Designing a minibinder against Rhodococcus pyridoxamine 5'-phosphate oxidase

The target is pyridoxamine 5'-phosphate oxidase from Rhodococcus.

Target sequence: MRDNPNTDDPVVPLDEDQCWDLLATGKVGRLVTVVGGRPEIYPVNYVTDDRTVYFRSGEGSKLSELAVHPQVAFEVDEIREDSAWSVVLHGHARILRSFDDAARIDALGLSPWVPTPKYDYVALTATDLTGMQLTLVKR

Starting binder: DEFFFEGIEKMTPEELFEKFLEYAREHFGDKVVKEFEKIGKKVLKSLEKTGNEDPIHVFFWFRLLLRLAQ

Co-folded model of the target and the binder:
């Protein structure tokens, strides 16, 4: 019975470069906001570029929440055949309203199933990242 | 219903582990709960060794473990 890459430590920390490499492979993350001590978790489709996370928001009440409380967390994970990983990013949300920004972000691969200028785009810049990898044992 | 609760961002890793086990006891059988105790302790020990005890990350790790059992 053997864990990869370490048989005694199934949870292995990831450095910042590894975290960004893994974030670049994902498509859905979980945005975490805390208002009045109550966390909320929202699945968002995202892309990364230049160590910045971008996602669209189509819900106006969540946008007003981000404008008032821009400090958020963002998590992405993936279960693979013989491993799983999770990256948590703490950072600041900034709402983007320019058509040039929207077009650039859509070109990065954040294609909506309904293209519309009504969506607001959010840029999430990291203040820190933490990442871990779990080695899975096949069943 | 869902593994989620108020004050996650302020909890210690040990408090989060207790919440994880509490949820596990409510939703899984004794054998699975024993495995969760073992794996969860390894997760906590690994996070302690690296100095990475961010409560949001700990919460999502326990959430990930629950997903693997479902």

All structures and outcomes here are computed predictions, with no experimental measurement behind them.

1. Problem: The starting binder is the reference, the design to beat. How does it respond to Asp54→Leu + Phe60→Ala? Solution: The candidate is far inferior by the score and is discarded. In the reference, Asp54 hydrogen-bonds to target His90, and Phe60 in helix 3 rests against target Arg30, Val32 and Glu75. Leucine cannot make that bond and alanine lacks the ring, but the candidate cannot be placed reliably, so the cause is uncertain.

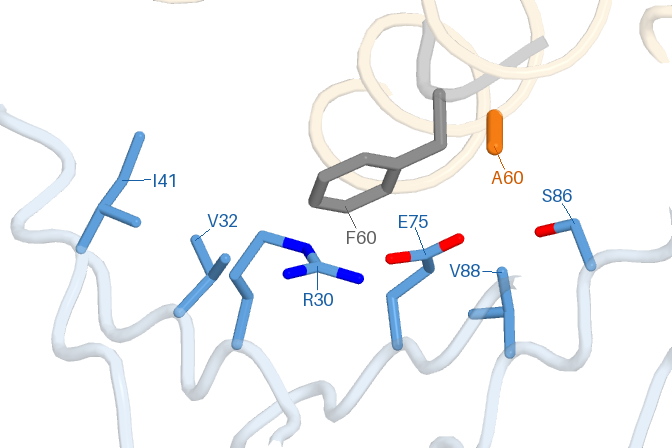
Phe60→Ala, with the old side chain gray, the new one orange and target residues, including Arg30, Val32 and Glu75, blue. In every panel, a dashed line is a polar contact in that particular model; the description keeps to bonds found in a majority of the models.

2. Problem: What follows from Asp54→Leu + Phe59→Trp? Solution: The pair is predicted to impair binding severely. No dependable pose emerges, even with binder Phe60 intact. Losing the bond to target His90 may be responsible, or tryptophan may be too bulky where Phe59 meets target Ile41.

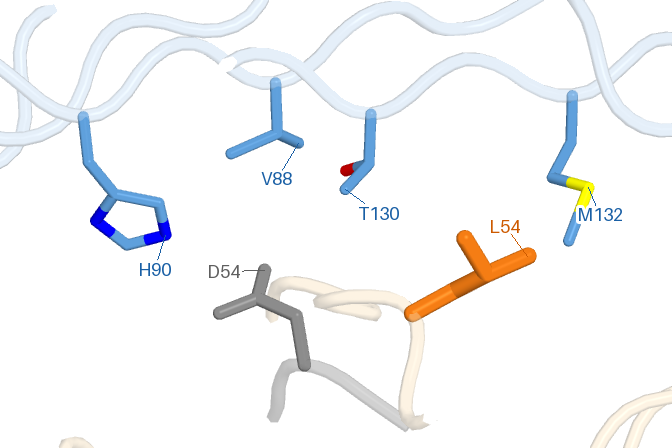
Asp54→Leu, overlaid on the reference pose near target Val88 and His90.

3. Problem: How does Glu9→Gly + Phe59→Pro fare? Solution: It is predicted to be strongly deleterious. Loop residue Glu9 originally touches target Val34, and Phe59 target Ile41; the candidate's contacts are unresolved. Proline could distort helix 3, and glycine could loosen the loop.

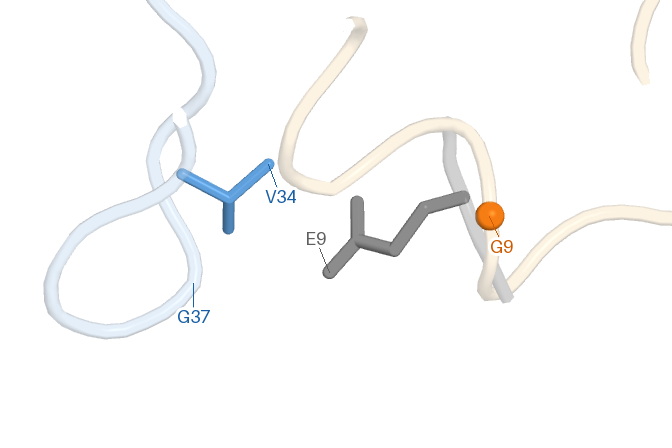
Glu9→Gly, overlaid on the reference pose near target Val34 and Gly37.

4. Problem: What does Asn52→Val + Asp54→Asn do? Solution: This candidate is inferior by the score. In the reference loop, Asn52 lies against target Thr130 and Met132, and Asp54 bonds to target His90. Asparagine can still hydrogen-bond, so the charge at 54 may matter, although the uncertain pose and accompanying valine leave this open.

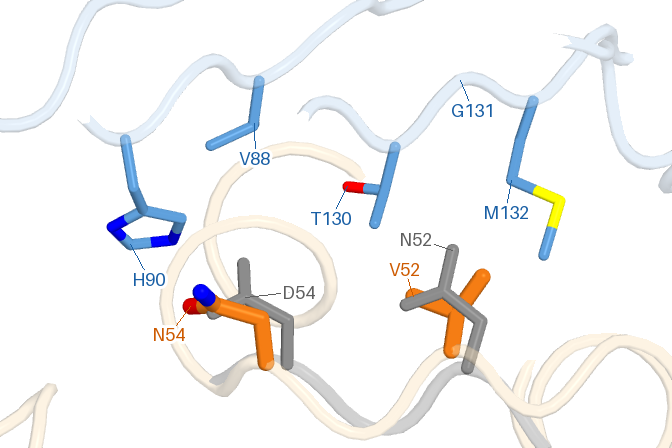
Asn52→Val + Asp54→Asn, overlaid on the reference pose near target His90, Thr130 and Met132.

5. Problem: How does Phe60→Asn + Arg63→Gln in helix 3 compare? Solution: By the score, it is far inferior. Glutamine removes a positive charge near target Arg30 but also the salt bridge to target Asp77, while asparagine probably cannot match the packing of Phe60. No trustworthy pose is available to check this.

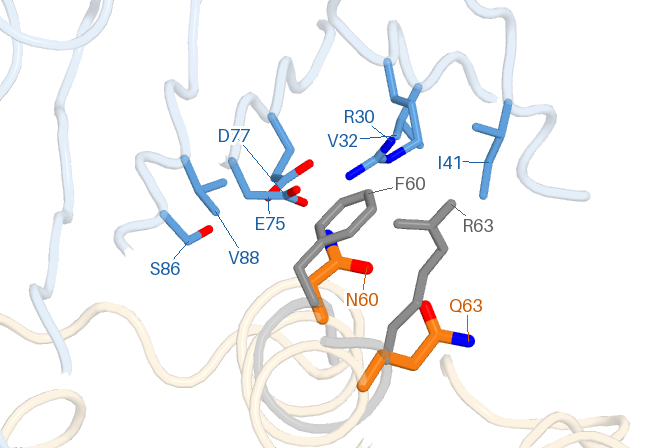
Phe60→Asn + Arg63→Gln with target Arg30, Val32, Glu75 and Asp77.

6. Problem: What comes of Ser46→Ile + Thr50→Gln in helix 2? Solution: The pair is predicted to be neutral, and the reference stays. Ile46 extends serine's contact with target Val11 to Pro13 and Met132, but Gln50 only grazes target Pro13, where threonine sits snugly. Binder Arg63 also loses its salt bridge, so gains and losses may cancel.

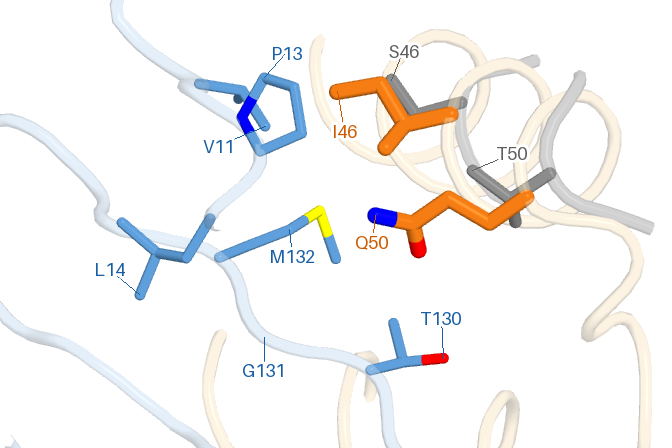
Ser46→Ile + Thr50→Gln near target Val11, Pro13 and Met132, with the old binder overlaid on the new pose.

7. Problem: What is the effect of Ile8→Phe + Leu68→Phe? Solution: It is predicted to improve binding, and the candidate becomes the reference. Where Ile8 merely brushes target Pro39, Phe8 settles against Pro39 and Ile41. Phe68 keeps leucine's contacts with target Ile79 and Leu136 and adds Ser83 and Ala84. The larger rings plausibly cover more of the target's strands, though neither can be credited alone.

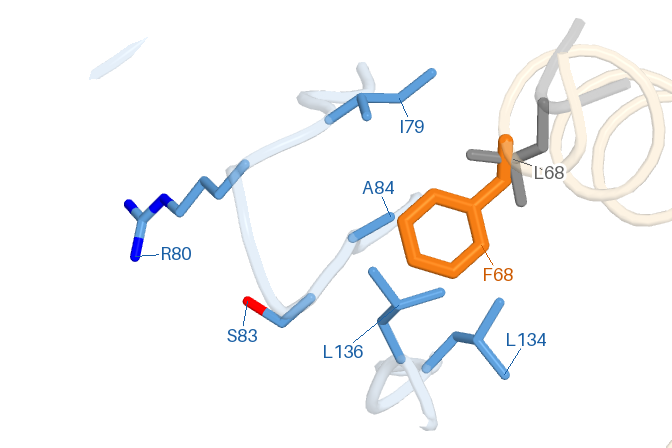
Leu68→Phe with target Ile79, Ser83, Ala84 and Leu136.

8. Problem: Where does Phe5→Ala + Asn52→Lys stand? Solution: It is superior by the score, and both replacements carry forward. Position 5 has no stable target contact before or after. Lys52 trades asparagine's hydrogen bond to target Thr130 for packing there and a salt bridge to target Asp128, while binder Arg63 pairs with target Glu75. Charge matching may explain the gain.

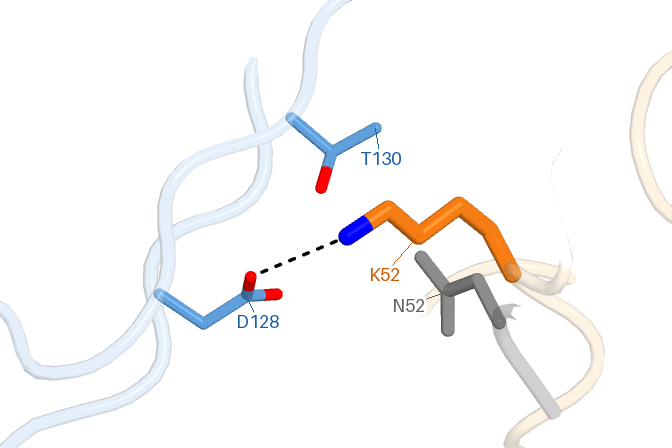
Asn52→Lys with target Asp128 and Thr130.

9. Problem: What happens with Leu64→Ala + Arg67→Ile? Solution: The pair is predicted to be highly deleterious. In the reference, Leu64 covers target Asp77, Ala84, Trp85, Ser86 and Leu134, and Arg67 forms a salt bridge with that aspartate. The candidate has no reliable pose; lost bulk and lost charge could both contribute.

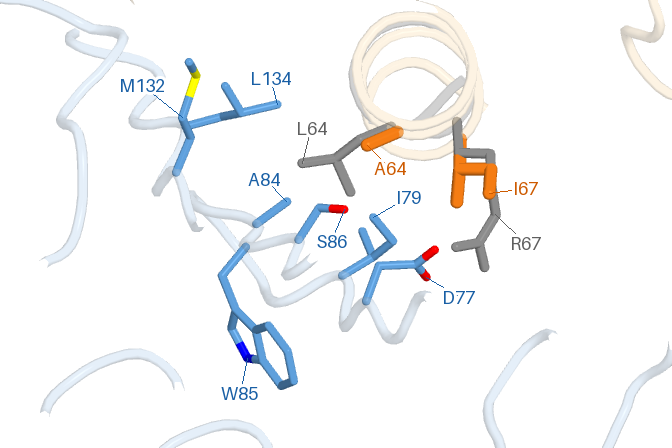
Leu64→Ala + Arg67→Ile with target Asp77, Ile79, Ala84 and Ser86.

10. Problem: How does Val43→Pro + Phe68→Leu compare? Solution: It is far inferior by the score. Val43 normally touches target Val11 and Met132, and Phe68 the patch around target Ile79, but the new contacts cannot be established. Since earlier designs dock with Leu68, proline disrupting helix 2 is the likelier cause.

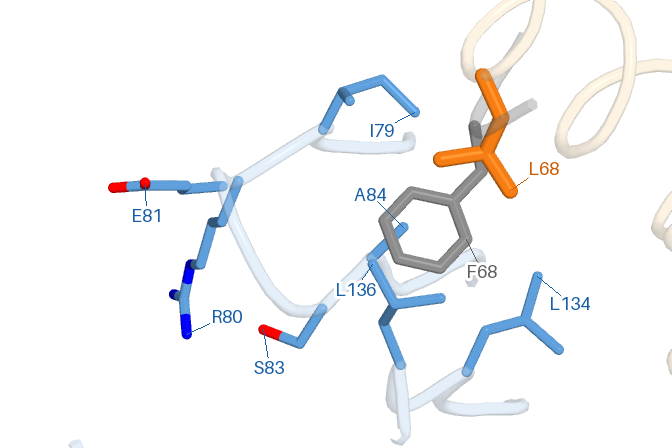
Phe68→Leu, overlaid on the reference pose near target Ile79, Ala84 and Leu136.

11. Problem: What does Lys52→Tyr + Leu64→Phe do? Solution: These replacements are predicted to impair binding greatly. Tyr52 forfeits the salt bridge to target Asp128 and hardly reaches the surface. Phe64 retains leucine's contacts and adds target Met132, yet binder Arg63 parts from target Glu75. The lost charge pairs may outweigh the extra packing.

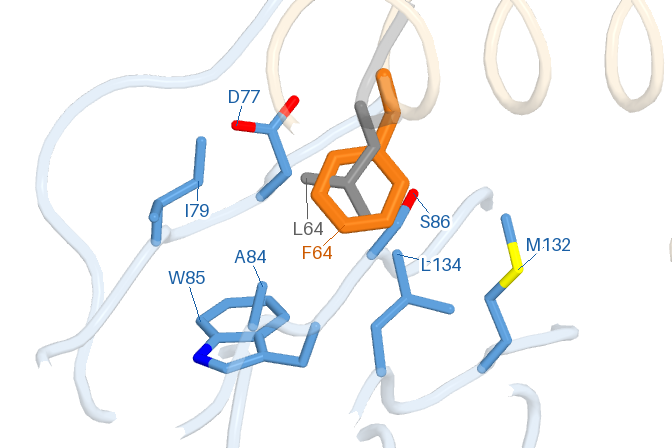
Leu64→Phe with target Asp77, Ser86, Met132 and Leu134.

12. Problem: How does Lys42→Tyr + Trp61→Ser fare? Solution: It is predicted to be deleterious. Tyr42 keeps contact with target Pro10 and adds Val11. In helix 3, however, Trp61 covers target Thr130, Gly131 and Met132, whereas serine only skims Met132 and is probably too short for this site.

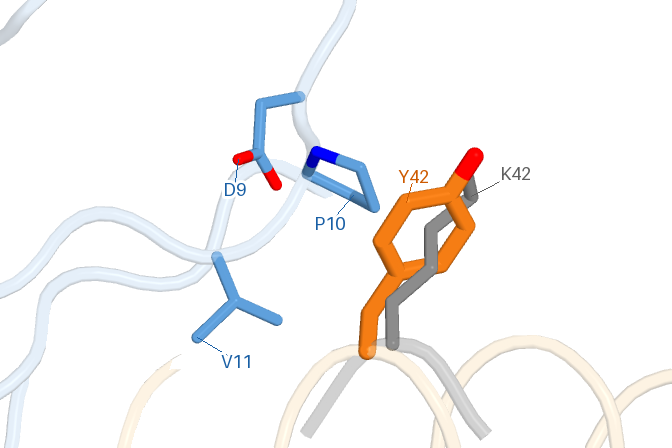
Lys42→Tyr with target Asp9, Pro10 and Val11.

13. Problem: What follows from Trp61→His + Leu64→Thr? Solution: The pair is predicted to be beneficial and enters the reference. Both old side chains only pack against the target. His61 still touches target Gly131 and Met132 but also hydrogen-bonds to Ser86 and Thr130, and Thr64 bonds to target Glu75, Asp77 and Ser86. Satisfying these polar strand residues apparently pays, even though binder Lys52 loses its salt bridge.

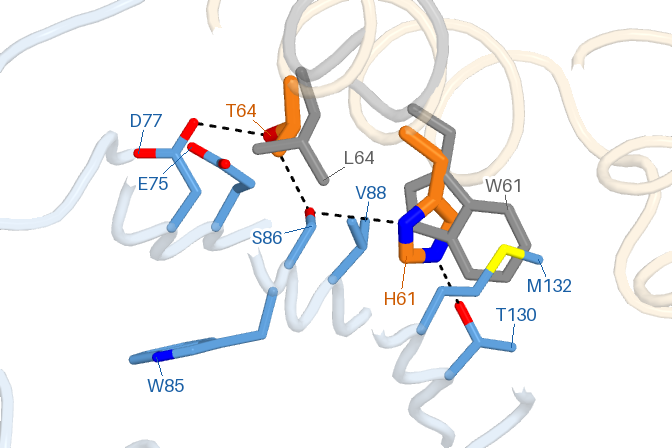
Trp61→His + Leu64→Thr with target Glu75, Asp77, Ser86 and Thr130.

14. Problem: Where does Ile39→Leu + Arg67→Ile stand? Solution: By the score, this candidate is far inferior. Leu39 in helix 2 reaches target Val11 as well as Pro10. Ile67 stays against target Ile79 but cannot pair with Asp77, and binder Arg63 loses its bridge to target Glu75. This acidic patch seems to favor a positive partner.

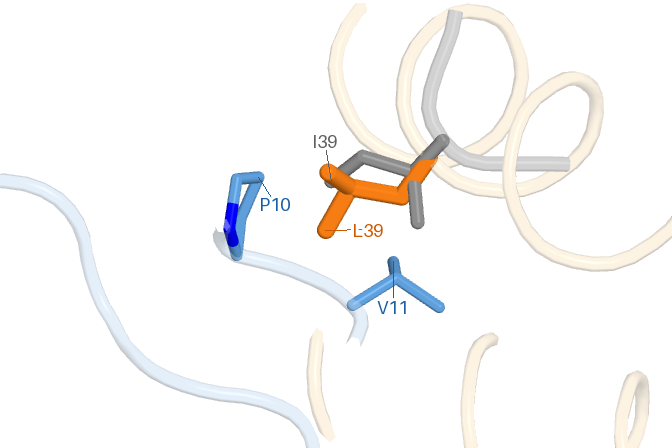
Ile39→Leu with target Pro10 and Val11.

15. Problem: What is the effect of Ile39→Val + Asp54→Trp? Solution: It is predicted to impair binding sharply. The shorter Val39 loosens the contact with target Pro10, and Trp54 leans on target Asp128 instead of bonding to His90. This again suggests a role for Asp54, although that replacement is not isolated.

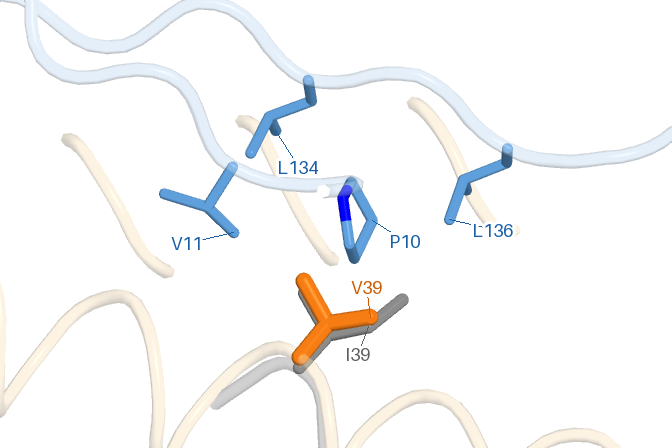
Ile39→Val with target Pro10, Val11, Leu134 and Leu136.

16. Problem: What comes of Phe4→Gln + Thr64→Val? Solution: The result is inferior by the score. Position 4 gives up only a glancing contact with target Ile41. Valine, similar to threonine in shape, still touches target Asp77 and Ser86 but loses the hydrogen bonds, and binder Arg63 loses its salt bridges. The missing hydroxyl is a plausible cause, though Gln4 may contribute.

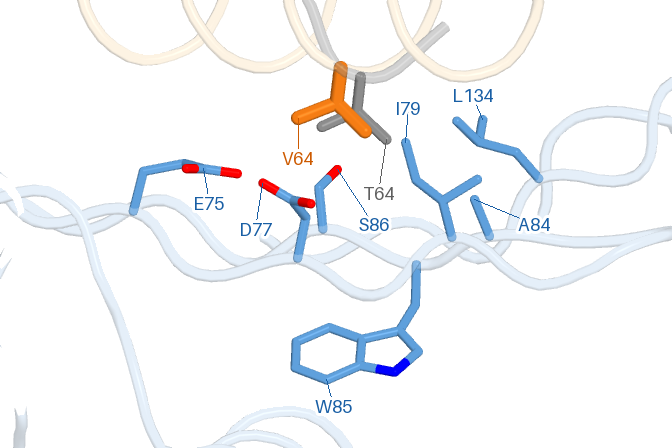
Thr64→Val with target Glu75, Asp77 and Ser86.

17. Problem: What happens with Lys42→Arg + Leu47→Asp? Solution: A strongly deleterious effect is predicted. Arg42 preserves the salt bridge to target Asp9 but slips off Pro10, and Asp47 abandons leucine's contacts with target Thr130 and Met132. A carboxylate may be costly on this partly nonpolar face of helix 2.

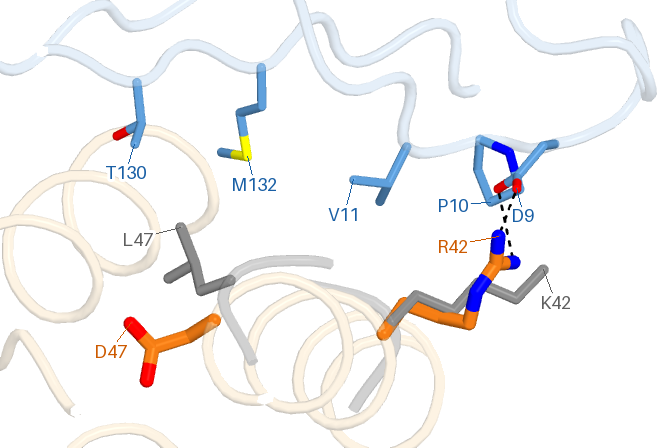
Lys42→Arg + Leu47→Asp with target Asp9, Val11, Thr130 and Met132.

18. Problem: How does Arg63→Asn + Leu65→Asp compare? Solution: It is far inferior by the score. In the reference, Arg63 pairs with target Glu75 and Asp77, and Leu65 meets target Leu134. The candidate's placement is uncertain, but making helix 3 more negative and less hydrophobic probably suits neither patch.

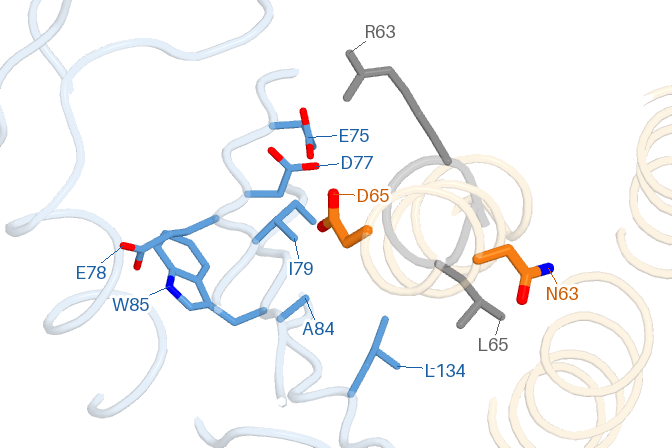
Arg63→Asn + Leu65→Asp, overlaid on the reference pose near target Glu75, Asp77 and Leu134.

19. Problem: What does Leu47→Ala + His57→Thr do? Solution: The pair is predicted to improve binding and is kept. Thr57 in helix 3 hydrogen-bonds to target His90, replacing histidine's bonds to target Asp128 and Thr130, and binder Lys52 regains its bridge to Asp128. This rearrangement may account for the gain. Ala47 loses its target contacts just as Asp47 does, suggesting that lost packing there does not alone explain candidate 17.

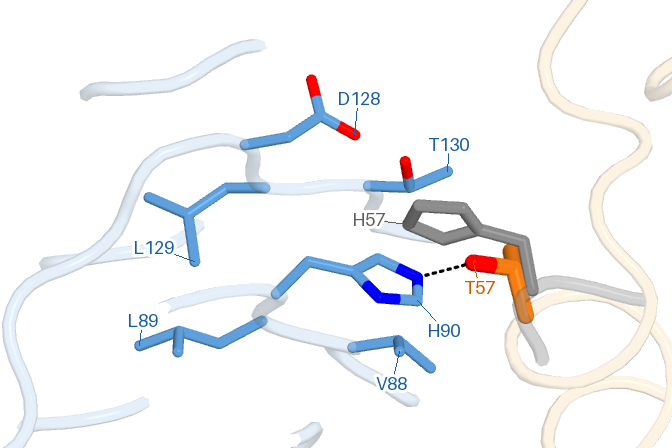
His57→Thr with target Val88, His90, Asp128 and Thr130.

Candidate 19 is the best design overall, far superior to the start by the score and with a confidently predicted interface. It carries Phe5→Ala + Ile8→Phe + Leu47→Ala + Asn52→Lys + His57→Thr + Trp61→His + Leu64→Thr + Leu68→Phe.

Final binder: DEFFAEGFEKMTPEELFEKFLEYAREHFGDKVVKEFEKIGKKVLKSAEKTGKEDPITVFFHFRTLLRFAQ

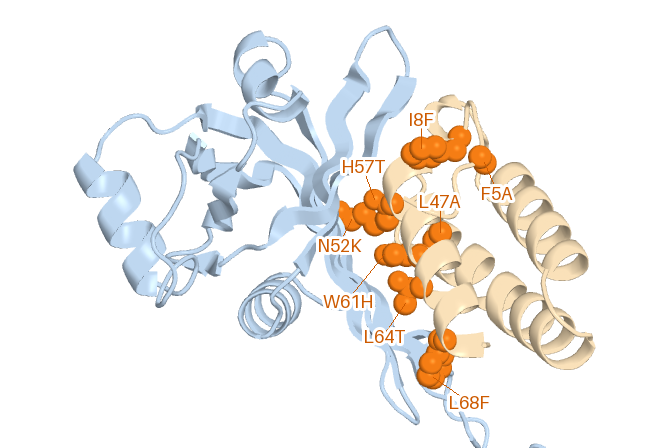
The final complex, with the target pale blue, the binder pale orange and side chains that differ from the start as orange spheres.

Because the replacements come in pairs, preferences at single positions are inferences. The predictions favor a binder whose helix 3 matches the mixed chemistry of the target's strands. Its nonpolar anchors are Phe60 on target Val32, Ile41 and Val88, Leu65 on target Leu134, and Phe68 around target Ile79 and Leu136. Among these, polar side chains are favored: Thr57 bonding to target His90, Thr64 bonding to target Asp77, and His61, which in the final model retains only its packing against target Met132.

The favored charges are Arg63 and Arg67 facing target Asp77, Lys52 facing target Asp128, and Asp54 beside target His90. Further nonpolar support comes from Phe4 and Phe8 at target Pro39, and from Ile39 and Val43 at target Pro10 and Val11. On the binder, the predictions argue against removing those charges, shrinking Phe60, placing serine at 61 or a nonpolar residue at 64, introducing aspartate at 47 or 65, and putting proline into the contacting helices.